Client: The target is a bacterial Rrf2 family transcriptional regulator: MSASSKLSNSVKALCFLAKHHPVPQNSACISMDTGINASKLRRHLSALAKAGILRTIQGAAGGFVLKKAPEDIHLQEIYCALEDRKAFHLDITTNPDNTVEETTIVNNYFLDLFTEIQVEIEDKMRTIKLSHIINHISDNKGV

The starting minibinder is: SAEEFMKRQIERMIERFRSRIENEKLLSRSFVEQTIEIAKQLLAQAKNPEIRELLKELIAVLEEMLRRIKEREAAQ

Predicted structure:
């Protein structure tokens, strides 16, 4: 399972917001800096706000601002906020003969395997803080 | 045997999910919902009573994790 462009684009937007914190940034400003399509960006920003990562500020000078410090924002919660609800599924037939037992064994095996992989991915993401990414960018930008 | 292997796999999954709930290491909502759906499909096909009971327990623990996820989302 690989990271989606949703995740990397959202991290870019969050880095921009962190850079300008506490000044709210509207989607147009973020879109210009990041190069992310404005429609996709608005969808991502809305999801991040719903997940408690961003806060919206109303009015002419409004926009988005981080709700938590970058050291309190983990990649896993960003992933969860953006996760596509399209299901991973096993193709399970309803044939009632004896081959159903073999299919069940195989399906259970892959369920366990995909679960293990997903757990490992999410646990790794839990160790990665937004602050780590921001610091990495700053360290390499000065080269 | 295949059945004993399946029992151990399901038991391991149950224990893993319980431990994660206790440690507040919730998984993504989409993954938990998908896993519940798959477990229900496996239950519909399972004939061995012990495997059926383990699948019911797996579903119950996953539904508890989903409930915790929804509570966290509502609190935000």
């Amino acid at each position: 399972m690989s990271a989606s462009s949703k995740l990397s684009n959202s991290v870019k937007a969050l880095c921009f917001l962190a850079k300008h914190h506490p000044v709210p940034q509207n989607s147009a400003c973020i879109s210009m800096d990041t190069g992310i399509n404005a429609s996709k960006l608005r969808r991502h920003l809305s999801a991040l706000a719903k997940a408690g990562i961003l806060r919206t500020i109303q009015g002419a000078a409004g926009g988005f601002v981080l709700k938590k410090a970058p050291e309190d924002i983990h990649l896993q919660e960003i992933y969860c906020a953006l996760e596509d609800r399209k299901a991973f599924h096993l193709d399970i037939t309803t044939n009632p003969d004896n081959t159903v037992e073999e299919t069940t064994i195989v399906n259970n095996y892959f369920l366990d395997l995909f679960t293990e992989i997903q757990v490992e991915i999410e646990d790794k993401m839990r160790t990665i803080k937004l602050s780590h990414i921001i610091n990495h960018i700053s360290d390499n930008k000065g080269v | 045997s295949a059945e004993e292997f399946m029992k151990r796999q399901i038991e391991r999954m149950i224990e893993r999910f319980r431990s994660r709930i206790e440690n507040e290491k919730l998984l993504s909502r989409s993954f938990v919902e998908q896993t519940i759906e798959i477990a229900k499909q496996l239950l519909a096909q399972a004939k061995n009573p012990e495997i059926r009971e383990l699948l019911k327990e797996l579903i119950a623990v996953l539904e508890e994790m989903l409930r915790r996820i929804k509570e966290r989302e509502a609190a935000q």

Consultant: Every structure and outcome here is computed, and none has experimental support.

Client: What happens when the binder's Arg16 changes to Tyr?

Consultant: The variant ranks lower. In helix 1, Arg16 lies loosely against the target's Asp112, Thr115, Glu116 and Val119, whereas Tyr only grazes Glu116. A flexible, positive side chain probably suits this acidic stretch better.

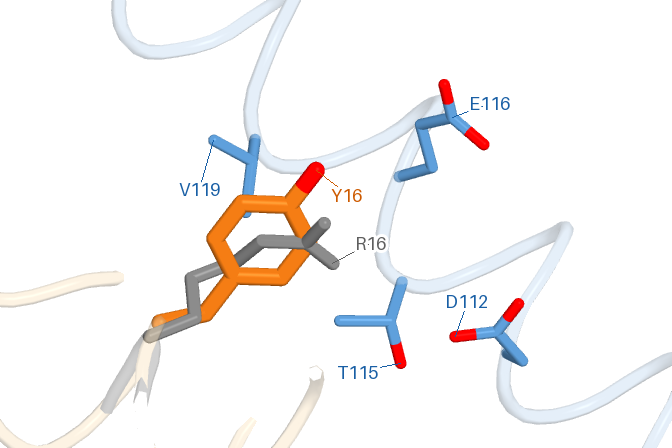
Arg16 to Tyr near target Asp112, Thr115, Glu116 and Val119, with the old side chain gray, the new one orange and target residues blue. Only one of the repeated predictions is pictured each time, with dashes for its possible hydrogen bonds; the discussion ignores those that don't recur across predictions.

Client: And Gln34 to Asn, in helix 2?

Consultant: The ranking is about the same. The shorter amide keeps the hydrogen bond to the target's Phe88 backbone but stops packing against that residue. The starting design remains the current lead.

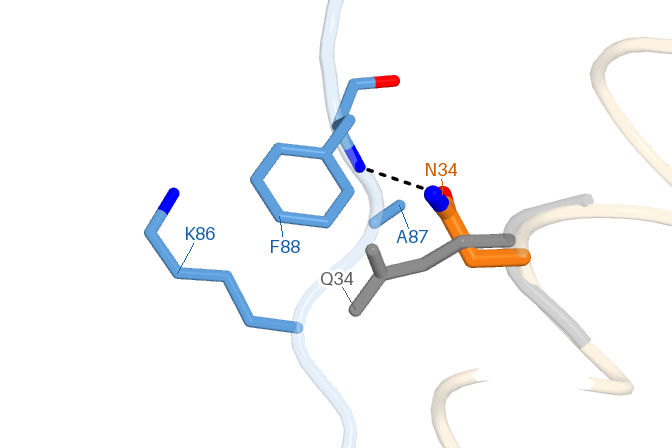
Gln34 to Asn beside target Lys86, Ala87 and Phe88.

Client: What about Phe31 to Met with Leu42 to Lys?

Consultant: The modelled interface deteriorates sharply, with no reliable placement of the binder. In the current lead, Phe31 rests on the target's Thr115 and Gln118, and Leu42 brushes Asn107, Asn108 and Leu111. Losing the ring or adding a charge to helix 2 could each be responsible.

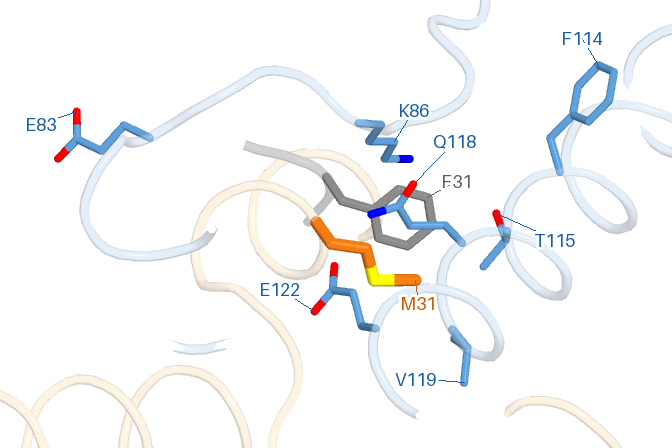
Phe31 to Met near target Phe114, Thr115, Gln118 and Val119.

Client: How does Ile10 to Gln fare with the binder's Gln76 to Arg?

Consultant: It ranks far lower, and the binder's position becomes uncertain. Ile10 only skims the target's Asn108, and the terminal Gln76 leans on target Ala51. These modest contacts don't explain so large a drop.

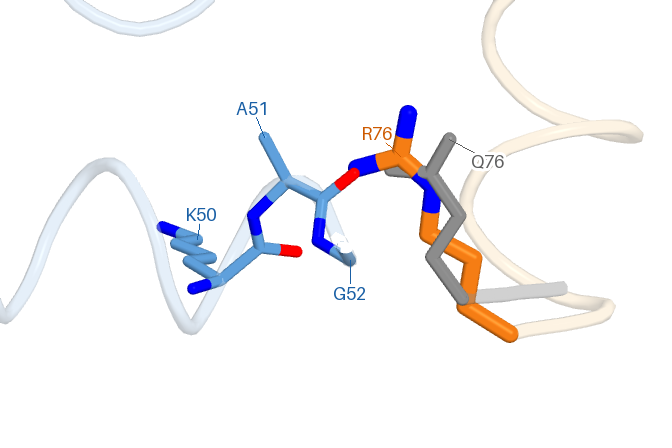
Binder Gln76 to Arg, overlaid on the earlier design's pose, near target Lys50, Ala51 and Gly52.

Client: Suppose Arg29 goes to Met and Phe31 to Lys?

Consultant: That ranks lower, without a dependable pose. Arg29 has only a glancing contact with target Glu83, so I suspect the loss of Phe31's packing on Thr115 and Gln118, though the pair can't be separated.

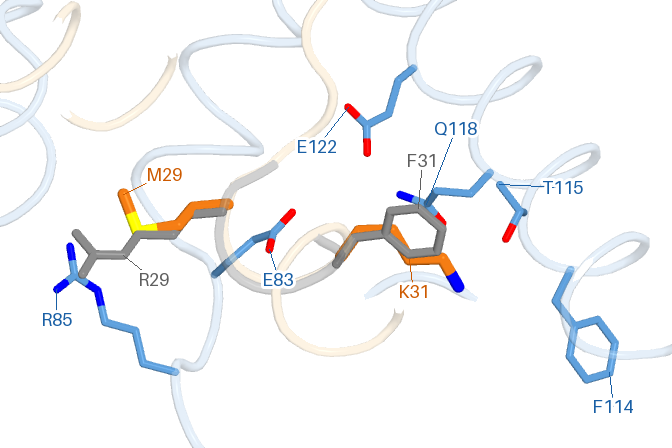
Phe31 to Lys and Arg29 to Met near target Glu83, Arg85, Thr115 and Gln118.

Client: What does the binder's Gln76 to Trp do?

Consultant: The ranking hardly moves. Trp lies against target Ala51 just as Gln does, finding no new partner for its large ring.

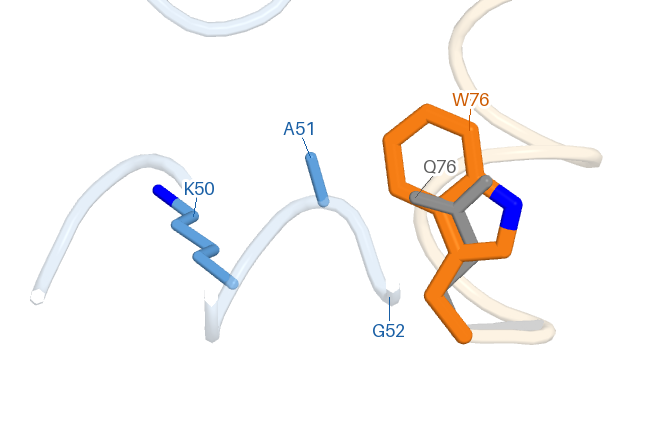
Binder Gln76 to Trp beside target Lys50, Ala51 and Gly52.

Client: And Gln9 to Arg with Gln34 to Trp?

Consultant: The modelled interface improves, making this the current lead. In helix 1, position 9 trades a hydrogen bond to target Asn108 for a salt bridge with Asp112 and packing on Tyr109. Where Gln34 engages only target Phe88, Trp spreads across Lys86, Phe88, Leu90, Leu111 and Phe114, a largely hydrophobic patch suited to a broad ring. Binder Arg16 also gains a hydrogen bond to Thr115. Either substitution could account for the gain.

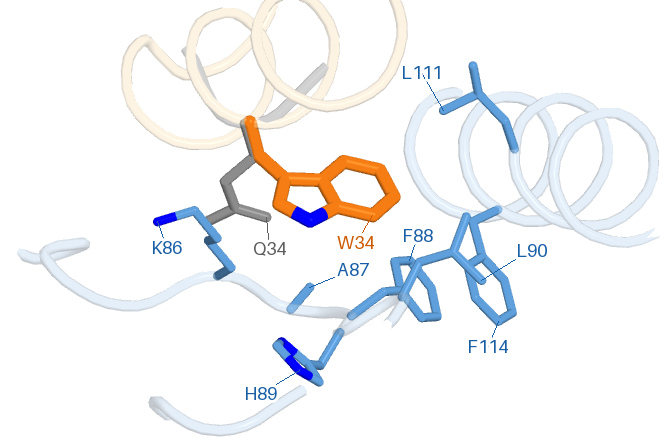
Gln34 to Trp among target Lys86, Phe88, Leu90, Leu111 and Phe114.

Client: What comes of Met6 to Thr with Leu26 to Asn?

Consultant: This ranks higher, and both substitutions carry forward. Thr6 keeps Met's contact with target Asn108 but loses Thr104 and Ile105. In the binder's loop, Leu26 bonds to target Arg126 through its backbone alone; Asn adds side-chain hydrogen bonds to the target's Gln76 and Arg126. Binder Arg12 also gains a salt bridge with Glu116. The added polar contacts may help, but neither substitution is isolated.

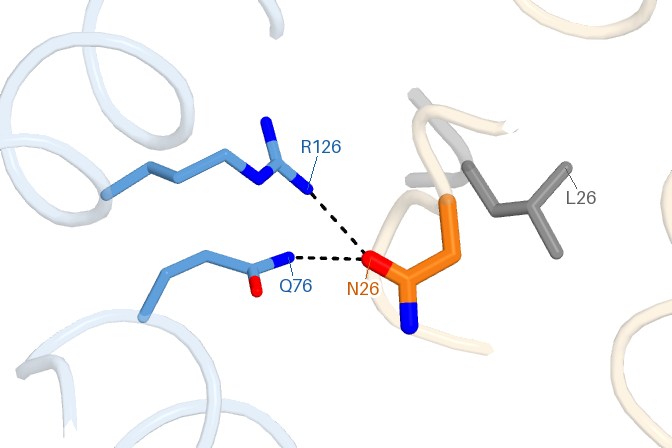
Leu26 to Asn beside target Gln76 and Arg126.

Client: What about Asn26 to Leu with Trp34 to Met?

Consultant: The modelled interface deteriorates greatly. Leu26 offers only backbone bonds to the target's Gln76 and Arg126. Met34 reaches target Lys86, His89 and Leu90 but loses Trp's contacts with Phe88, Leu111 and Phe114. The binder's Arg12 bridge to Glu116 and Arg16 bond to Thr115 also go. Since an earlier lead accommodates Leu26, losing the ring seems the likelier cause.

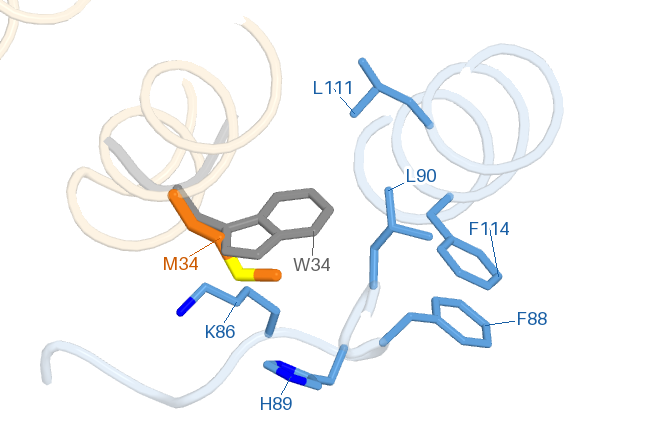
Trp34 to Met among target Phe88, His89, Leu90, Leu111 and Phe114.

Client: And Ala2 to Val with Phe31 to Leu?

Consultant: The variant ranks lower. Val2, in helix 1, adds target Glu101 to Ala's contact with Ile105. Leu31 retains Thr115 and Gln118 but no longer reaches Phe88, and binder Asn26 loses its bond to target Gln76. Hydrophobicity alone may be insufficient at position 31, although Val2 could contribute.

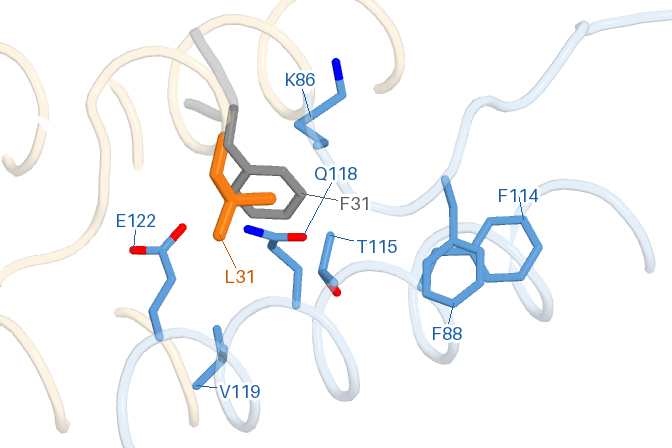
Phe31 to Leu near target Phe88, Thr115 and Gln118.

Client: How about Ser28 to Thr with Leu42 to Gln?

Consultant: It ranks much lower, with no trustworthy binding arrangement. In the current lead, Ser28 in the loop hydrogen-bonds to target Glu122 through both backbone and side chain, and Leu42 sits against Ile92 and Asn107. Branching might crowd the loop, or polarity at position 42 might disrupt packing.

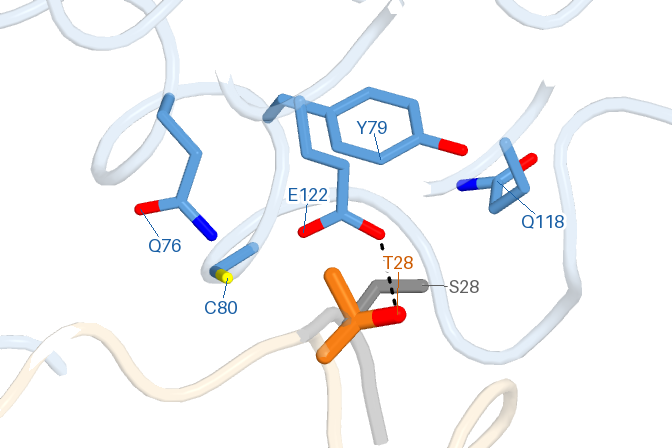
Ser28 to Thr near target Tyr79, Cys80, Gln118 and Glu122.

Client: What follows from Arg9 to Tyr with Ser30 to Asp?

Consultant: The ranking is essentially unchanged. Tyr9 gives up the salt bridge with target Asp112 but packs along Asn108, Tyr109 and Asp112. In helix 2, Ser30 only grazes the target; Asp bonds to the Asp84 backbone while bringing a negative charge near Glu83. Gains and losses may cancel, and the current lead stays.

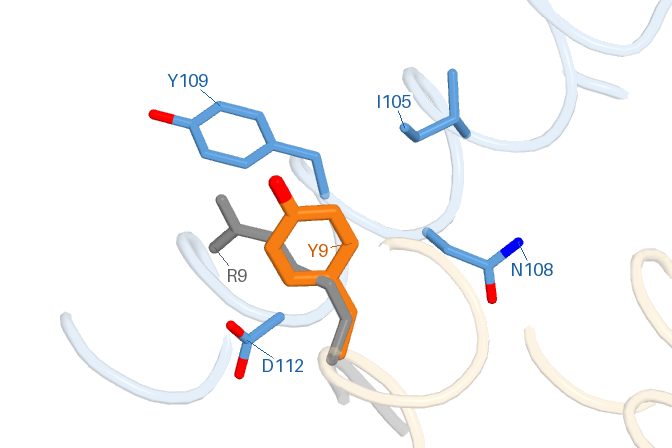
Arg9 to Tyr beside target Asn108, Tyr109 and Asp112.

Client: And Leu27 to Tyr?

Consultant: The modelled interface improves, and this becomes the current lead. Like Leu, Tyr at this loop position packs on target Val119 and Glu122, but it also reaches Asp123 and hydrogen-bonds to it. A ring with a polar tip seems well matched to a hydrophobic spot edged by acids. Binder Asn26 loses its side-chain bonds, so those appear dispensable here.

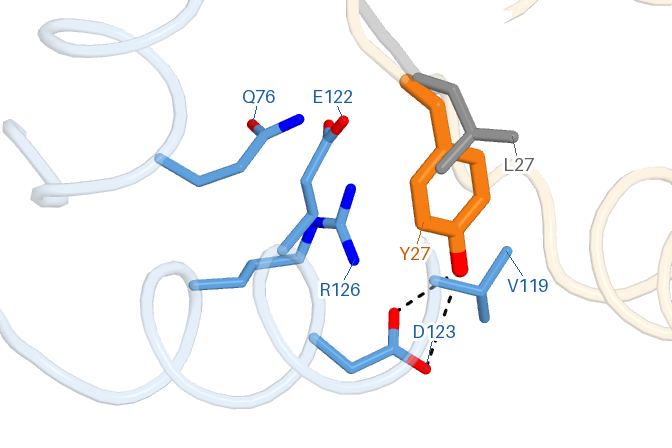
Leu27 to Tyr beside target Val119, Glu122 and Asp123.

Client: What about Arg20 to Lys with Lys25 to Tyr?

Consultant: The variant ranks about level. Lys20, in helix 1, preserves the salt bridge with target Asp123 but loses Arg's packing on Val119. In the loop, Tyr25 lies against target Arg126 as Lys does, without the charge repulsion. With no net gain, neither is kept.

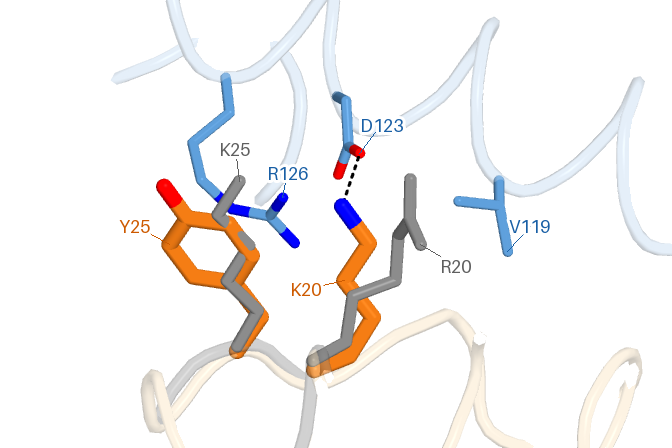
Lys25 to Tyr and Arg20 to Lys near target Val119, Asp123 and Arg126.

Client: And Ile10 to His with Arg16 to Tyr?

Consultant: The ranking falls steeply. His10 keeps Ile's packing on target Asn108 and adds hydrogen bonds to it and Asp112. Arg16, however, now forms a salt bridge with Asp112, bonds to its backbone and to Thr115, and packs on Glu116 and Val119. Tyr keeps only Val119 and adds a bond to Asp123. Losing that network probably matters, since Tyr16 also ranks lower alone, but His10 may share responsibility.

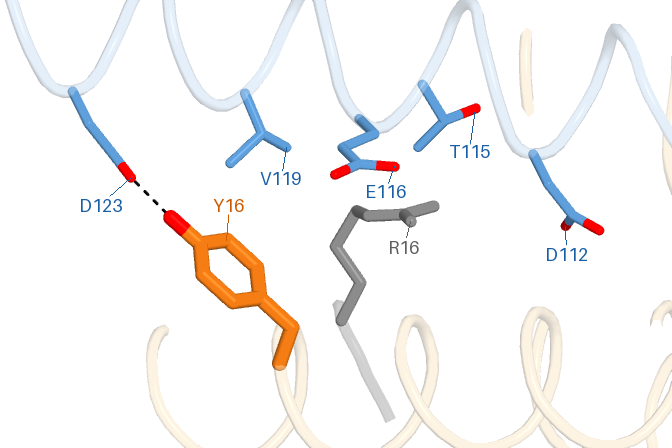
Arg16 to Tyr near target Asp112, Thr115, Glu116, Val119 and Asp123.

Client: What does Ser28 to Asn do?

Consultant: The modelled interface holds steady. Asn keeps the backbone bond to target Glu122, touches Tyr79 and bonds to the Asp84 backbone, while binder Ser30 loses its bond to the Arg85 backbone. It looks like an even exchange, and Ser28 stays.

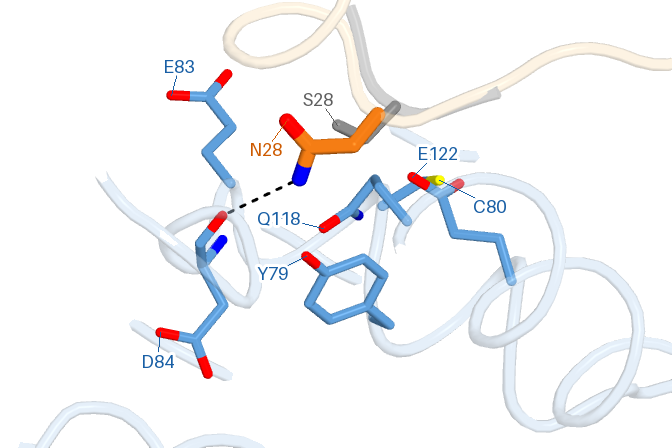
Ser28 to Asn near target Tyr79, Asp84 and Glu122.

Client: And Phe31 to Tyr?

Consultant: That ranks lower. Tyr keeps target Thr115 and Gln118, gains Lys86 and bonds to the backbone of Phe114 and Thr115, but loses Phe's packing on Ala87 and Val119. Neighbouring binder Trp34 also loses its hold on Phe88. Accommodating the hydroxyl seems to cost more than its bonds return.

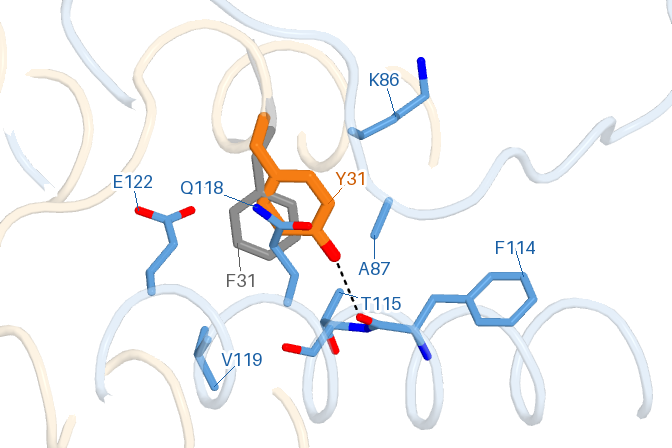
Phe31 to Tyr among target Lys86, Ala87, Phe114, Thr115, Gln118 and Val119.

Client: Which design comes out best overall?

Consultant: The one carrying Met6 to Thr, Gln9 to Arg, Leu26 to Asn, Leu27 to Tyr and Gln34 to Trp. It ranks far above the start, with a confidently predicted interface: SAEEFTKRRIERMIERFRSRIENEKNYSRSFVEWTIEIAKQLLAQAKNPEIRELLKELIAVLEEMLRRIKEREAAQ

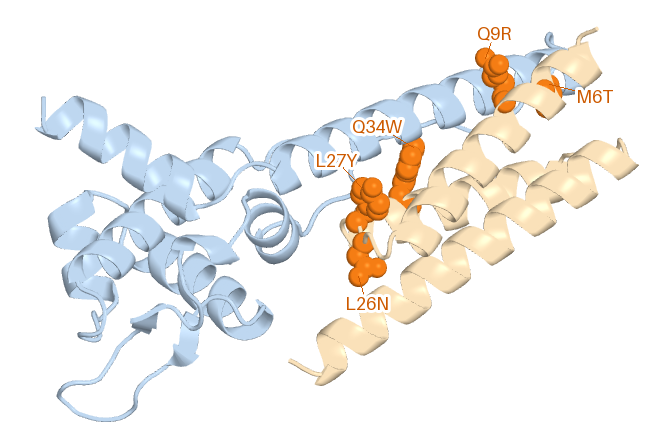
The whole final complex, with the target pale blue, the binder pale orange and side chains that differ from the start as orange spheres.

Client: So what does this target want from a binder?

Consultant: The predictions favor positive side chains along helix 1, where binder Arg9, Arg12, Arg16 and Arg20 meet target Asp112, Glu116 and Asp123. Arg16 has the clearest support, while positions 9 and 20 accept Tyr and Lys respectively in paired substitutions.

They also favor three aromatic binder residues: Tyr27 reaching from target Val119 to Asp123, Phe31 against Thr115 and Gln118, and Trp34 across Phe88, Leu111 and Phe114. Only Tyr27's gain is isolated. The binder's loop backbone bonds to target Gln76, Glu122 and Arg126, with Ser or Asn fitting position 28.

They disfavor Tyr16 and every replacement tried for Phe31, even Tyr. Met34, Thr28 and polar residues at binder positions 10 or 42 also warrant caution, though these appear only in pairs.